# Side chain by side chain: a minibinder for a biotin/lipoyl attachment domain

The target is a biotin/lipoyl attachment domain-containing protein, and the sequence used may cover just one domain of it.

Target sequence: MSPDDDRVAVDTGDVWPEDTDEDEGVVVNWFLREGADVEAGDDLCEFQVEKVSVDVPAPTDGTIDEIVLEEDDEFERGAVLAWIEPE

Starting minibinder, 91 residues: SLLNYNFGGELAELEEEELFRLLQRVFGNQMEDDFARKIAEMVKDDPKYAADVARIMREAVRDRDAKAGVKDLARLYKRYMREKRARRARQ

The predicted pose of the binder on its target:
Amino acid sequence: MSPDDDRVAVDTGDVWPEDTDEDEGVVVNWFLREGADVEAGDDLCEFQVEKVSVDVPAPTDGTIDEIVLEEDDEFERGAVLAWIEPE
Amino acid sequence: SLLNYNFGGELAELEEEELFRLLQRVFGNQMEDDFARKIAEMVKDDPKYAADVARIMREAVRDRDAKAGVKDLARLYKRYMREKRARRARQ
Repeated sequence: MSPDDDRVAVDTGDVWPEDTDEDEGVVVNWFLREGADVEAGDDLCEFQVEKVSVDVPAPTDGTIDEIVLEEDDEFERGAVLAWIEPE
Repeated sequence: SLLNYNFGGELAELEEEELFRLLQRVFGNQMEDDFARKIAEMVKDDPKYAADVARIMREAVRDRDAKAGVKDLARLYKRYMREKRARRARQ
């Protein structure tokens, strides 16, 4: 039996723009769908903070299990964008 | 097949919905549907991108690697959006 929840969060903490006080972002694009295979570093999606676009890389190899925040959803810094089921 | 897998100039001549369905056929197991629509819109907005999209589709089919194709499409789309923003900034 697998451990409890071993999914890996895709969150915004480490990628947030450094030169802004803004704490809200909006999802602009998802490139890959739920069920897509990913490798660590693959571009998953893009969000925007003020005038800055930020690319979000896959944190690990695996499969996109769930997209939590979709295009046009607004979110606060640190939100989970998606869950990866690791290989 | 009715359509040749040579996607060149034919992509620029397709209607947006037809191009969207073709993108889904090639990439649909990996690519997000809304992004497929954005690629189709990009080609209709600026047809010079049709050749690049056709090449990416052909390579994805040849190599049986839809994910690499989506990565290339994302890079292409980001370039398109940078060009659009640069054009608006000058106006």

The site spans strands and loops of the target. It includes the hydrophobic pair Phe31 and Leu32, the neighboring Arg33, and the acidic residues Asp37, Glu39, Asp42, Asp43, Asp55 and Glu71.

Every structure and binding outcome here is computed, not measured. Each round mutates the incumbent, the best design so far, and is judged against it.

## Round 1: Met31Phe and Asp33Glu

Q: Binder Met31, in a loop, grazes target Phe31 and Arg33, while binder Asp33 in helix 3 has no steady partner. Would Met31Phe with Asp33Glu change how the design binds?

A: Yes, it is predicted to bind far more weakly. The phenylalanine grazes the same residues and the glutamate finds no partner, so the contacts do not explain the loss.

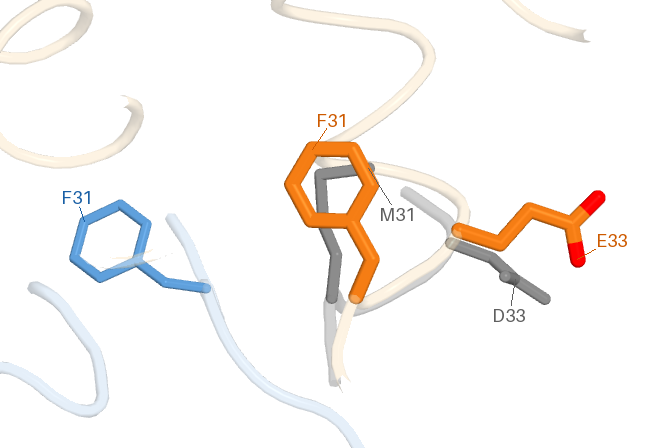
Met31Phe and Asp33Glu with target Phe31, showing old side chains in gray, new ones in orange and target residues in blue. Dashes in these pictures mark polar contacts in a single prediction; the discussion ignores those that don't recur across predictions.

## Round 2: Lys38Gln

Q: Binder Lys38, in helix 3, hydrogen-bonds to the target's Val28 backbone and Asn29, rests against Asn29, and forms a salt bridge with Glu71. Is predicted binding better after Lys38Gln?

A: No, it is far worse. Glutamine keeps only the hydrogen bond to target Asn29, although binder Glu32 gains contact with target Phe31. Losing the charge pair and the backbone bond probably accounts for much of the drop.

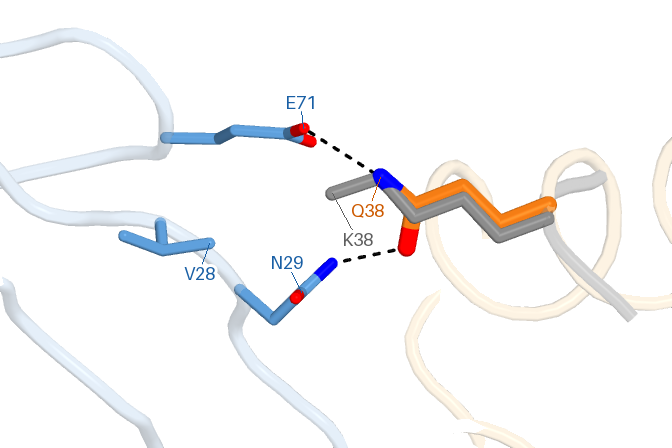
Lys38Gln with target Val28, Asn29 and Glu71.

## Round 3: Glu32Leu

Q: The binder's loop residue Glu32 lies against target Trp30, Leu32 and Arg33 and shares a backbone hydrogen bond with Phe31. Where does Glu32Leu land relative to the incumbent?

A: Below it, in the prediction. The backbone bond survives, but contact with target Leu32 goes. A purely hydrophobic side chain may be a poor match so near the target's polar backbone.

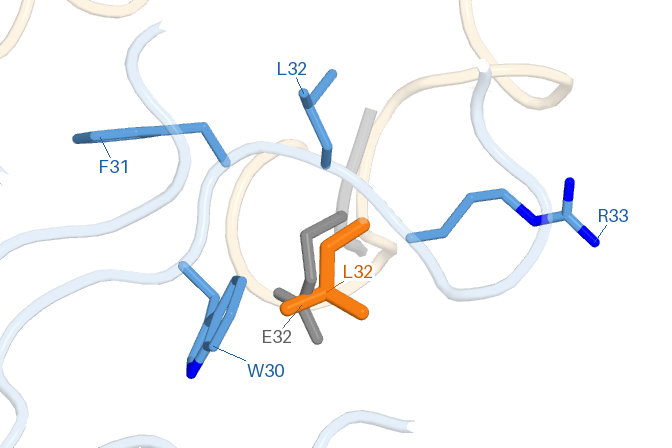
Glu32Leu with target Trp30, Phe31, Leu32 and Arg33.

## Round 4: Glu32Trp and Lys67Asp

Q: Binder Glu32 lines target Trp30 through Arg33, and binder Lys67 in helix 5 forms salt bridges with target Glu39 and Asp42. After Glu32Trp and Lys67Asp, how well is the design expected to bind?

A: Probably far less well than before. The binder cannot be placed reliably, so its new contacts are unknown. Tryptophan may crowd the loop, and aspartate may repel the target's acids.

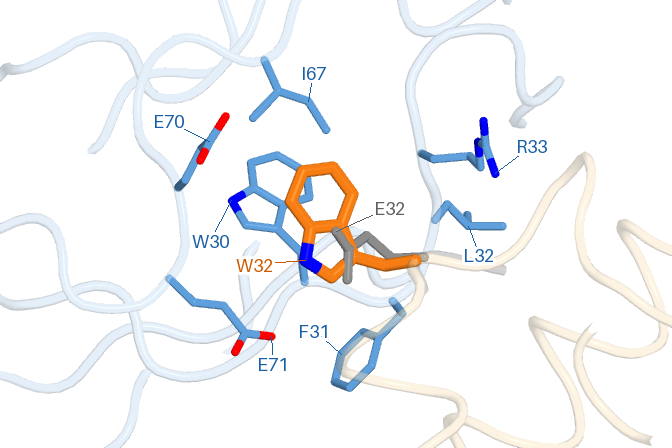
Glu32Trp with target residues including Trp30, Phe31 and Glu71.

## Round 5: Lys38Arg

Q: Binder Lys38 links the target's Val28 backbone, Asn29 and Glu71. Briefly, what does Lys38Arg do to predicted binding?

A: It impairs it. Arginine retains the contacts with target Asn29 and Glu71 but loses the Val28 backbone bond. Since glutamine costs more, the likely reading is that charge helps and lysine's particular shape matters too.

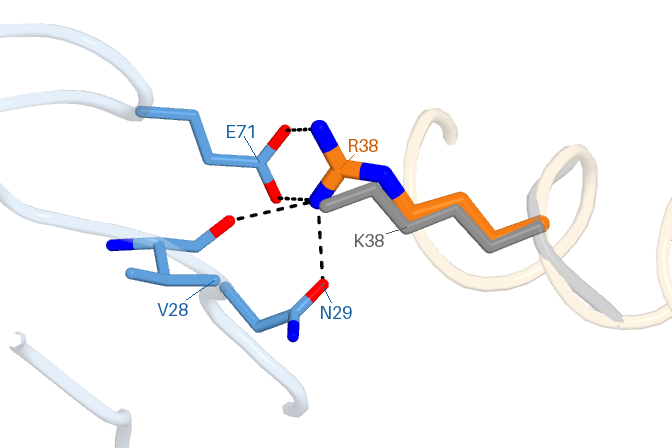
Lys38Arg with target Val28, Asn29 and Glu71.

## Round 6: Glu32Gly and Asp34Phe

Q: Binder Glu32 rests on target Trp30, Leu32 and Arg33, while binder Asp34 in helix 3 sits near the like charge of target Glu71. Do Glu32Gly and Asp34Phe raise predicted binding?

A: They don't; they lower it sharply. Glycine keeps only the backbone bond to target Phe31, and phenylalanine leans on target Glu71. Lost packing and a looser loop may outweigh any relief from repulsion, though either mutation could be responsible.

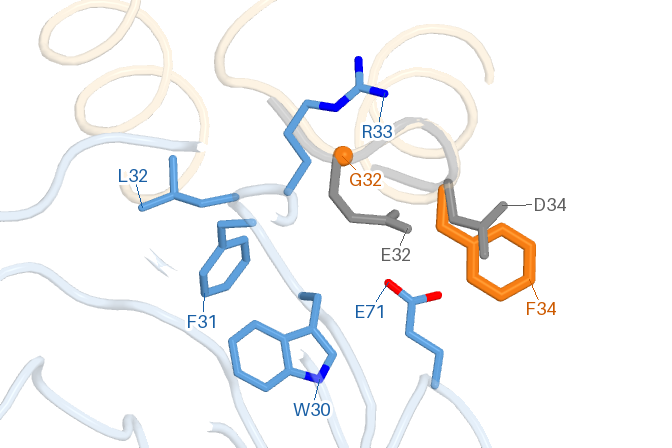
Glu32Gly and Asp34Phe with target Trp30 through Arg33 and Glu71.

## Round 7: Lys78His

Q: Binder Lys78, in helix 5, lies against target Phe31 and forms salt bridges with Asp43 and Asp55. Would Lys78His leave the design binding any differently?

A: Yes, more weakly, as modelled. Histidine still touches target Phe31, but both salt bridges disappear, probably because it is shorter and mostly uncharged at neutral pH.

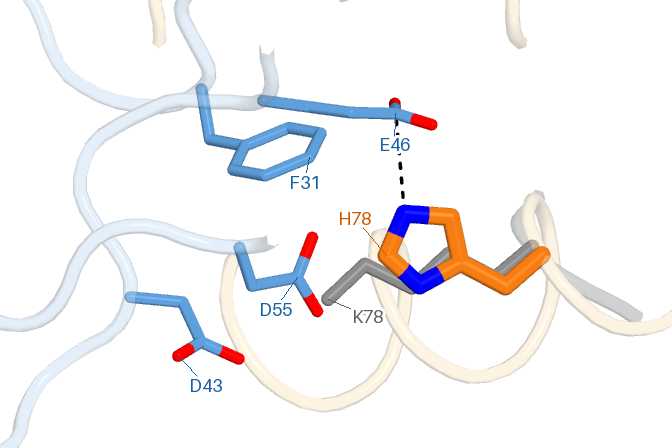
Lys78His with target Phe31, Asp43, Glu46 and Asp55.

## Round 8: Gln30Met and Lys67Arg

Q: Binder Gln30, in helix 2, touches target Ala36 and hydrogen-bonds to the backbones of Arg33 and Asp37. Binder Lys67 pairs with target Glu39 and Asp42. Is predicted binding better after Gln30Met and Lys67Arg?

A: Better, yes, and both mutations enter the incumbent. Methionine trades the bond to target Asp37 for contact with Leu32. Arginine keeps both salt bridges and also settles against target Val38 and Glu39. Added packing may explain the gain, but neither mutation can be credited alone.

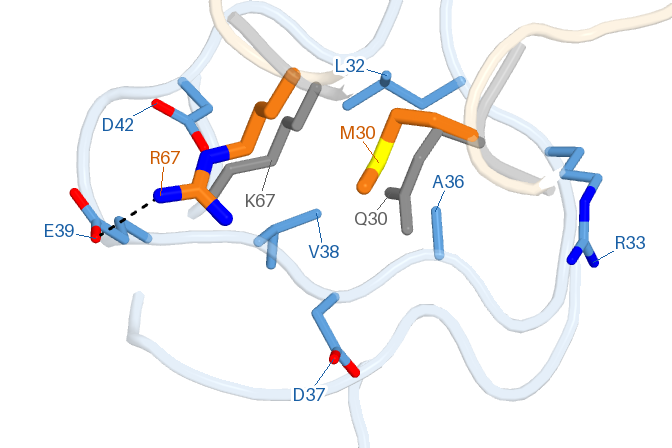
Gln30Met and Lys67Arg with target residues including Leu32, Asp37, Glu39 and Asp42.

## Round 9: Asn29Trp and Arg67Tyr

Q: Binder Asn29, in helix 2, only brushes target Arg33 and Ala36, while binder Arg67 bridges target Glu39 and Asp42. Where does the variant with Asn29Trp and Arg67Tyr land?

A: Far below the incumbent, in the prediction. Tryptophan makes a backbone hydrogen bond with target Arg33, and tyrosine touches target Leu32 and Asp37, bonding to the latter's backbone. The salt bridges vanish, a plausible cause, and binder Lys78 also slips off target Phe31.

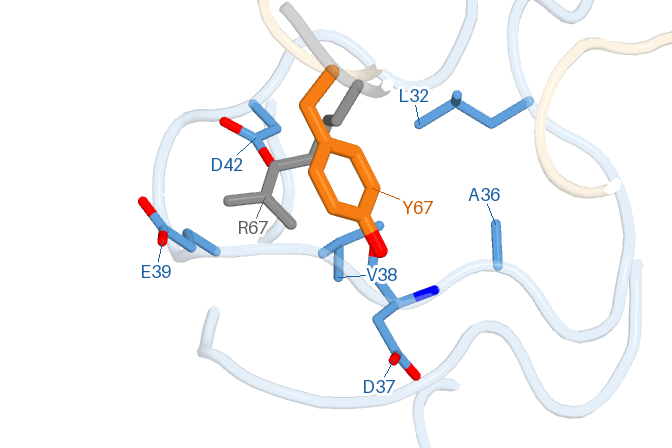
Arg67Tyr with target residues including Leu32, Asp37, Glu39 and Asp42.

## Round 10: Tyr77Ala and Lys78Glu

Q: In binder helix 5, Tyr77 skims target Asn29, and Lys78 engages target Phe31, Asp43 and Asp55. After Tyr77Ala and Lys78Glu, how well is the design expected to bind?

A: Probably much less well than before. No dependable model of the complex emerges. Glutamate would likely repel the target's aspartates, and removing the tyrosine ring could also unsettle the binder's fold.

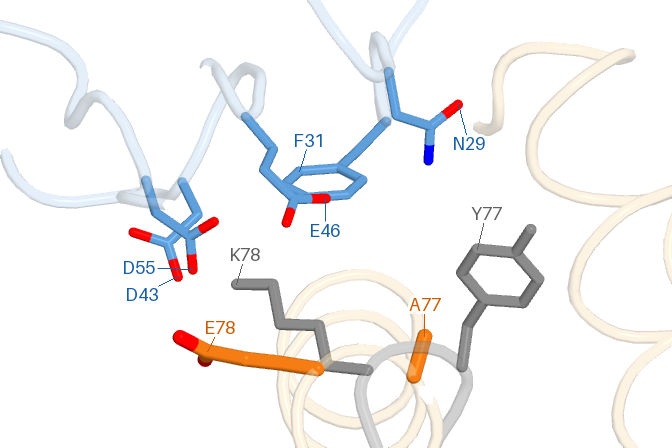
Tyr77Ala and Lys78Glu with target residues including Asn29, Phe31, Asp43 and Asp55.

## Round 11: Phe35Ile and Tyr77Leu

Q: Binder Phe35, in helix 3, sits against target Phe31, and binder Tyr77 just reaches target Asn29. In brief, what do Phe35Ile and Tyr77Leu do to predicted binding?

A: They impair it greatly. Isoleucine touches target Asn29, Trp30 and Phe31, leucine has no lasting target contact, and binder Lys38 loses its bond to target Val28. Touching more residues need not mean fitting better: either aromatic ring may help hold the interface in shape.

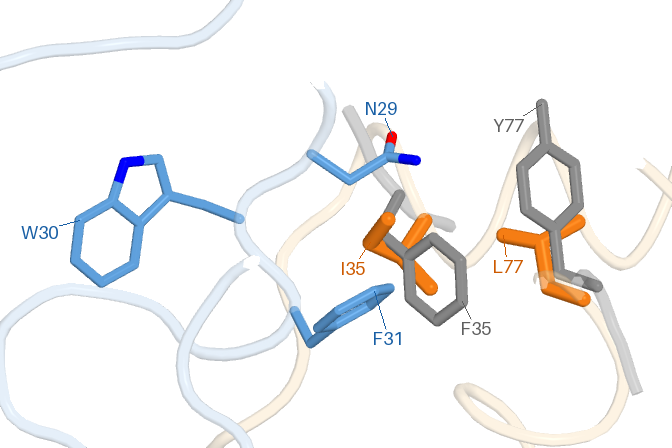
Phe35Ile and Tyr77Leu with target Asn29, Trp30 and Phe31.

## Round 12: Met31Arg and Arg85Asp

Q: Binder Met31 lightly touches target Phe31 and Arg33, while binder Arg85 in helix 5 has no consistent target contact. Do Met31Arg and Arg85Asp raise predicted binding?

A: They don't; they lower it steeply. The binder's placement becomes too uncertain for contacts to explain why. Repulsion between the new arginine and target Arg33 is one possibility, and a disturbed helix 5 is another.

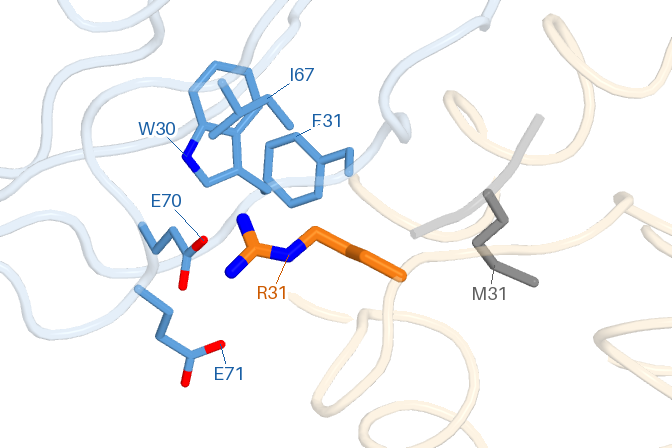
Met31Arg, laid onto the earlier design's pose, with target residues including Trp30, Phe31 and Glu71.

## Round 13: Met30Gln and Glu32Ser

Q: Binder Met30 touches target Leu32 and Ala36, and binder Glu32 lies along target Trp30 through Arg33. Would Met30Gln with Glu32Ser make the design bind any differently?

A: Yes, more strongly by prediction, and this becomes the incumbent, with Arg67 retained. The restored glutamine regains its bond to the target's Asp37 backbone. Serine keeps the target Phe31 bond and Leu32 contact and adds a hydrogen bond to the Trp30 backbone.

Elsewhere, binder Asp34 meets target Glu71, binder Arg67 meets target Asp37, and binder Lys71 forms a salt bridge with target Asp42. A small polar residue may seat the loop better, though serine is not tested alone.

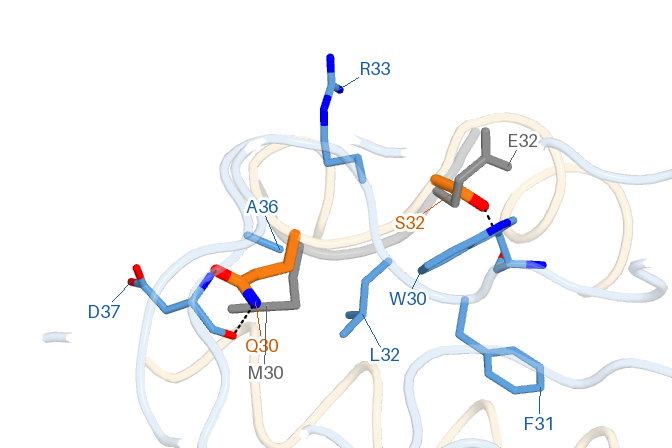
Met30Gln and Glu32Ser with target Trp30 through Arg33, Ala36 and Asp37.

## Round 14: Asn29Tyr and Ala74Trp

Q: Binder Asn29 brushes target Arg33, Gly35 and Ala36, and binder Ala74 in helix 5 rests on target Phe31. Is predicted binding better after Asn29Tyr and Ala74Trp?

A: No, it is worse. Tyrosine stays peripheral, while tryptophan reaches target Asn29, Phe31, Asp43 and Glu46. Packing is both gained and lost elsewhere, with binder Lys78 parting from target Phe31. The bulky ring may displace useful neighbors, although the tyrosine could contribute.

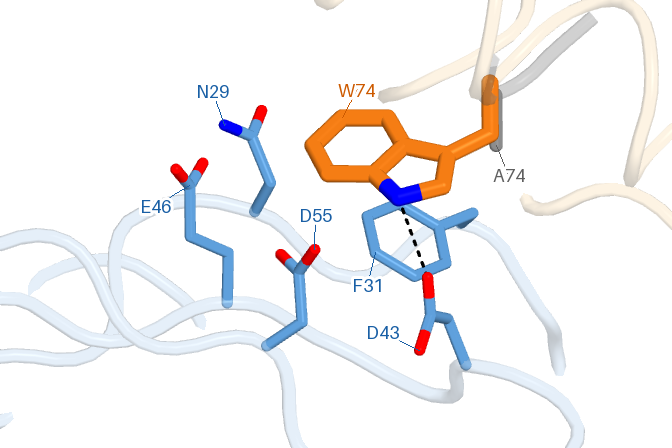
Ala74Trp with target Asn29, Phe31, Asp43, Glu46 and Asp55.

## Round 15: Lys71Gln

Q: Binder Lys71, in helix 5, forms a salt bridge with target Asp42. Where does Lys71Gln land relative to the incumbent?

A: Above it, in the prediction, and the mutation is carried forward. Glutamine nestles against target Asp42 and Asp43 and hydrogen-bonds to the Asp43 backbone. Even on an acidic surface, a well-placed neutral amide can apparently be worth more than a charge pair.

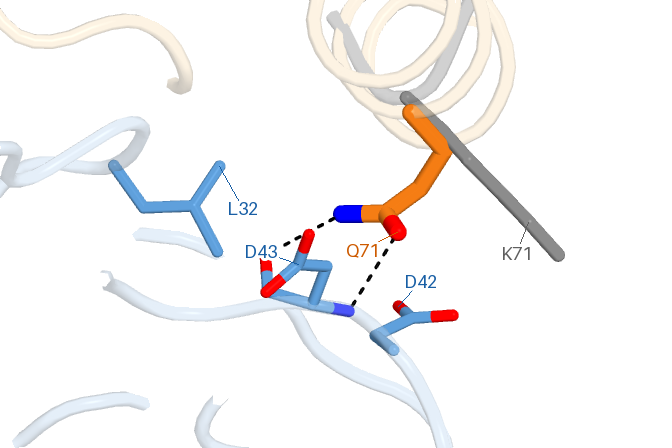
Lys71Gln with target Leu32, Asp42 and Asp43.

## Round 16: Met31Glu

Q: Binder Met31 now makes a backbone hydrogen bond to target Arg33. After Met31Glu, how well is the design expected to bind?

A: Probably about as well as before, so the incumbent keeps methionine. Glutamate makes the same bond, presumably because that contact does not depend on either side chain.

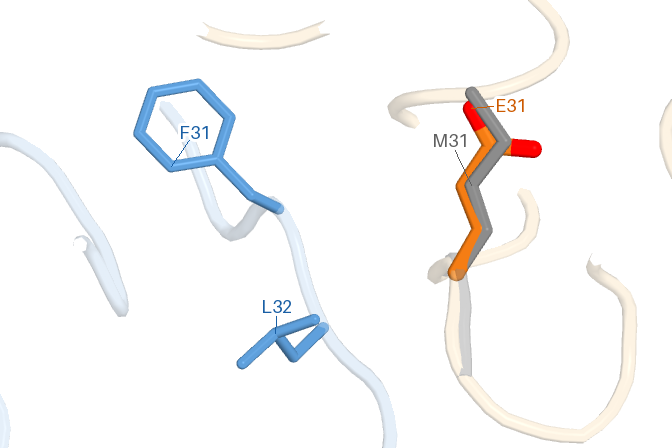
Met31Glu with target Phe31 and Leu32.

## Round 17: Ser32Leu and Asp34Tyr

Q: Binder Ser32 bonds to the backbones of target Trp30 and Phe31 and touches Leu32, while binder Asp34 abuts target Glu71. Briefly, how do Ser32Leu and Asp34Tyr affect predicted binding?

A: They impair it severely. Leucine touches target Trp30 and Arg33 but loses the Trp30 hydrogen bond and Leu32 contact. Tyrosine bonds to target Glu71, and binder Val70 loses contact with target Phe31. Leucine's poor showing in round 3 makes it a suspect, though the bulky tyrosine may add to the cost.

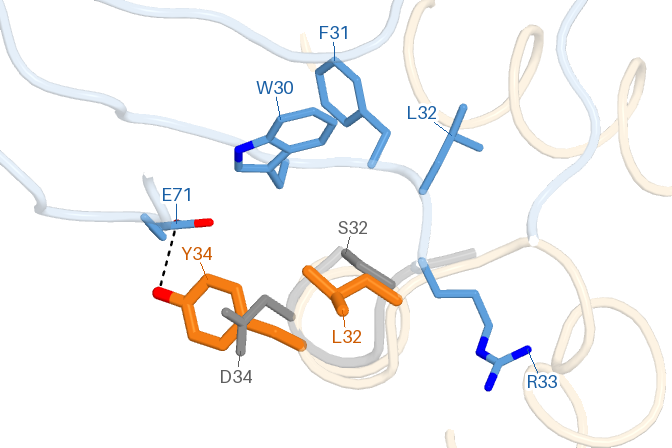
Ser32Leu and Asp34Tyr with target Trp30 through Arg33 and Glu71.

## Round 18: Gln71His and Tyr77Thr

Q: Binder Gln71 contacts target Asp42 and bonds to the Asp43 backbone, while binder Tyr77 skims target Asn29. Do Gln71His and Tyr77Thr raise predicted binding?

A: They don't; they lower it. Histidine bonds to target Asp42 but gives up Asp43, and threonine finds no steady target partner. Binder Arg67 and Val70 lose contact with target Val38 and Phe31, respectively. The missing backbone bond, the missing tyrosine ring or both may be responsible.

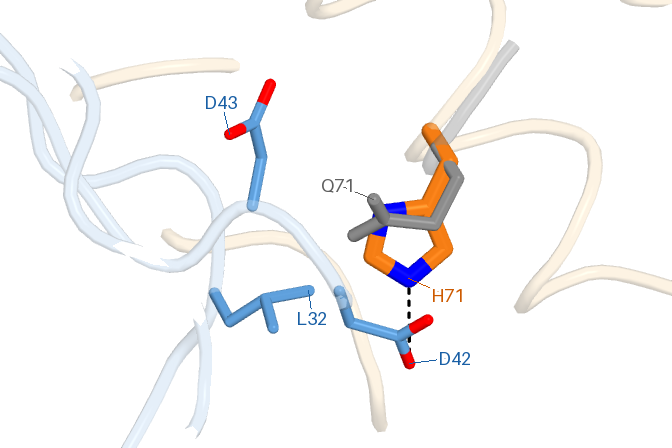
Gln71His with target Leu32, Asp42 and Asp43.

## The best design of the series

The round 15 design ranks highest. It differs from the start by Glu32Ser, Lys67Arg and Lys71Gln, its predicted binding is far better, and its interface is modelled with confidence.

Final sequence: SLLNYNFGGELAELEEEELFRLLQRVFGNQMSDDFARKIAEMVKDDPKYAADVARIMREAVRDRDARAGVQDLARLYKRYMREKRARRARQ

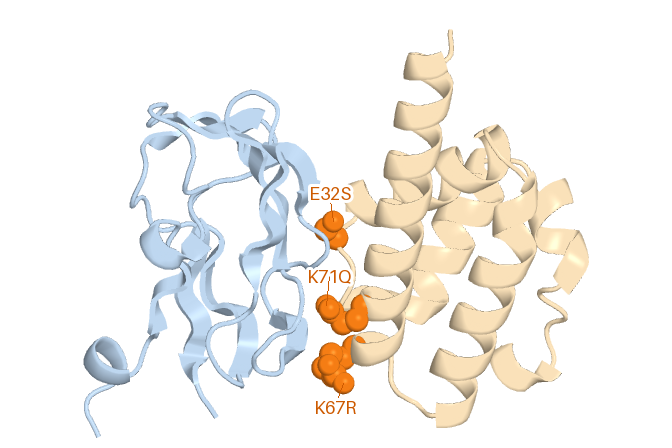
The final complex, with the target pale blue, the binder pale orange and side chains that differ from the start as orange spheres.

## What this target wants from a binder

The predictions favor hydrogen bonds to the target's backbone. Binder Gln30 and Ser32 supply them along target Trp30, Phe31, Arg33 and Asp37, while binder Lys38 reaches target Val28 and binder Gln71 reaches target Asp43. Single mutations support lysine over arginine or glutamine at binder position 38, and glutamine over lysine at 71.

Around target Phe31, the favored arrangement is the binder's aromatic Phe35, compact Val70 and Ala74, and long Lys78. Positive side chains at binder positions 38, 67 and 78 pair with the surrounding target acids.

The predictions disfavor leucine at binder position 32 and histidine at 78. Paired mutations also suggest, less directly, avoiding glycine or tryptophan at 32, aromatic residues at 29, 34 or 74, and loss of the positive charge at 67. Every variant that replaces binder Phe35 or Tyr77 also ranks lower, so the predictions favor keeping both rings, even though the tyrosine hardly meets the target.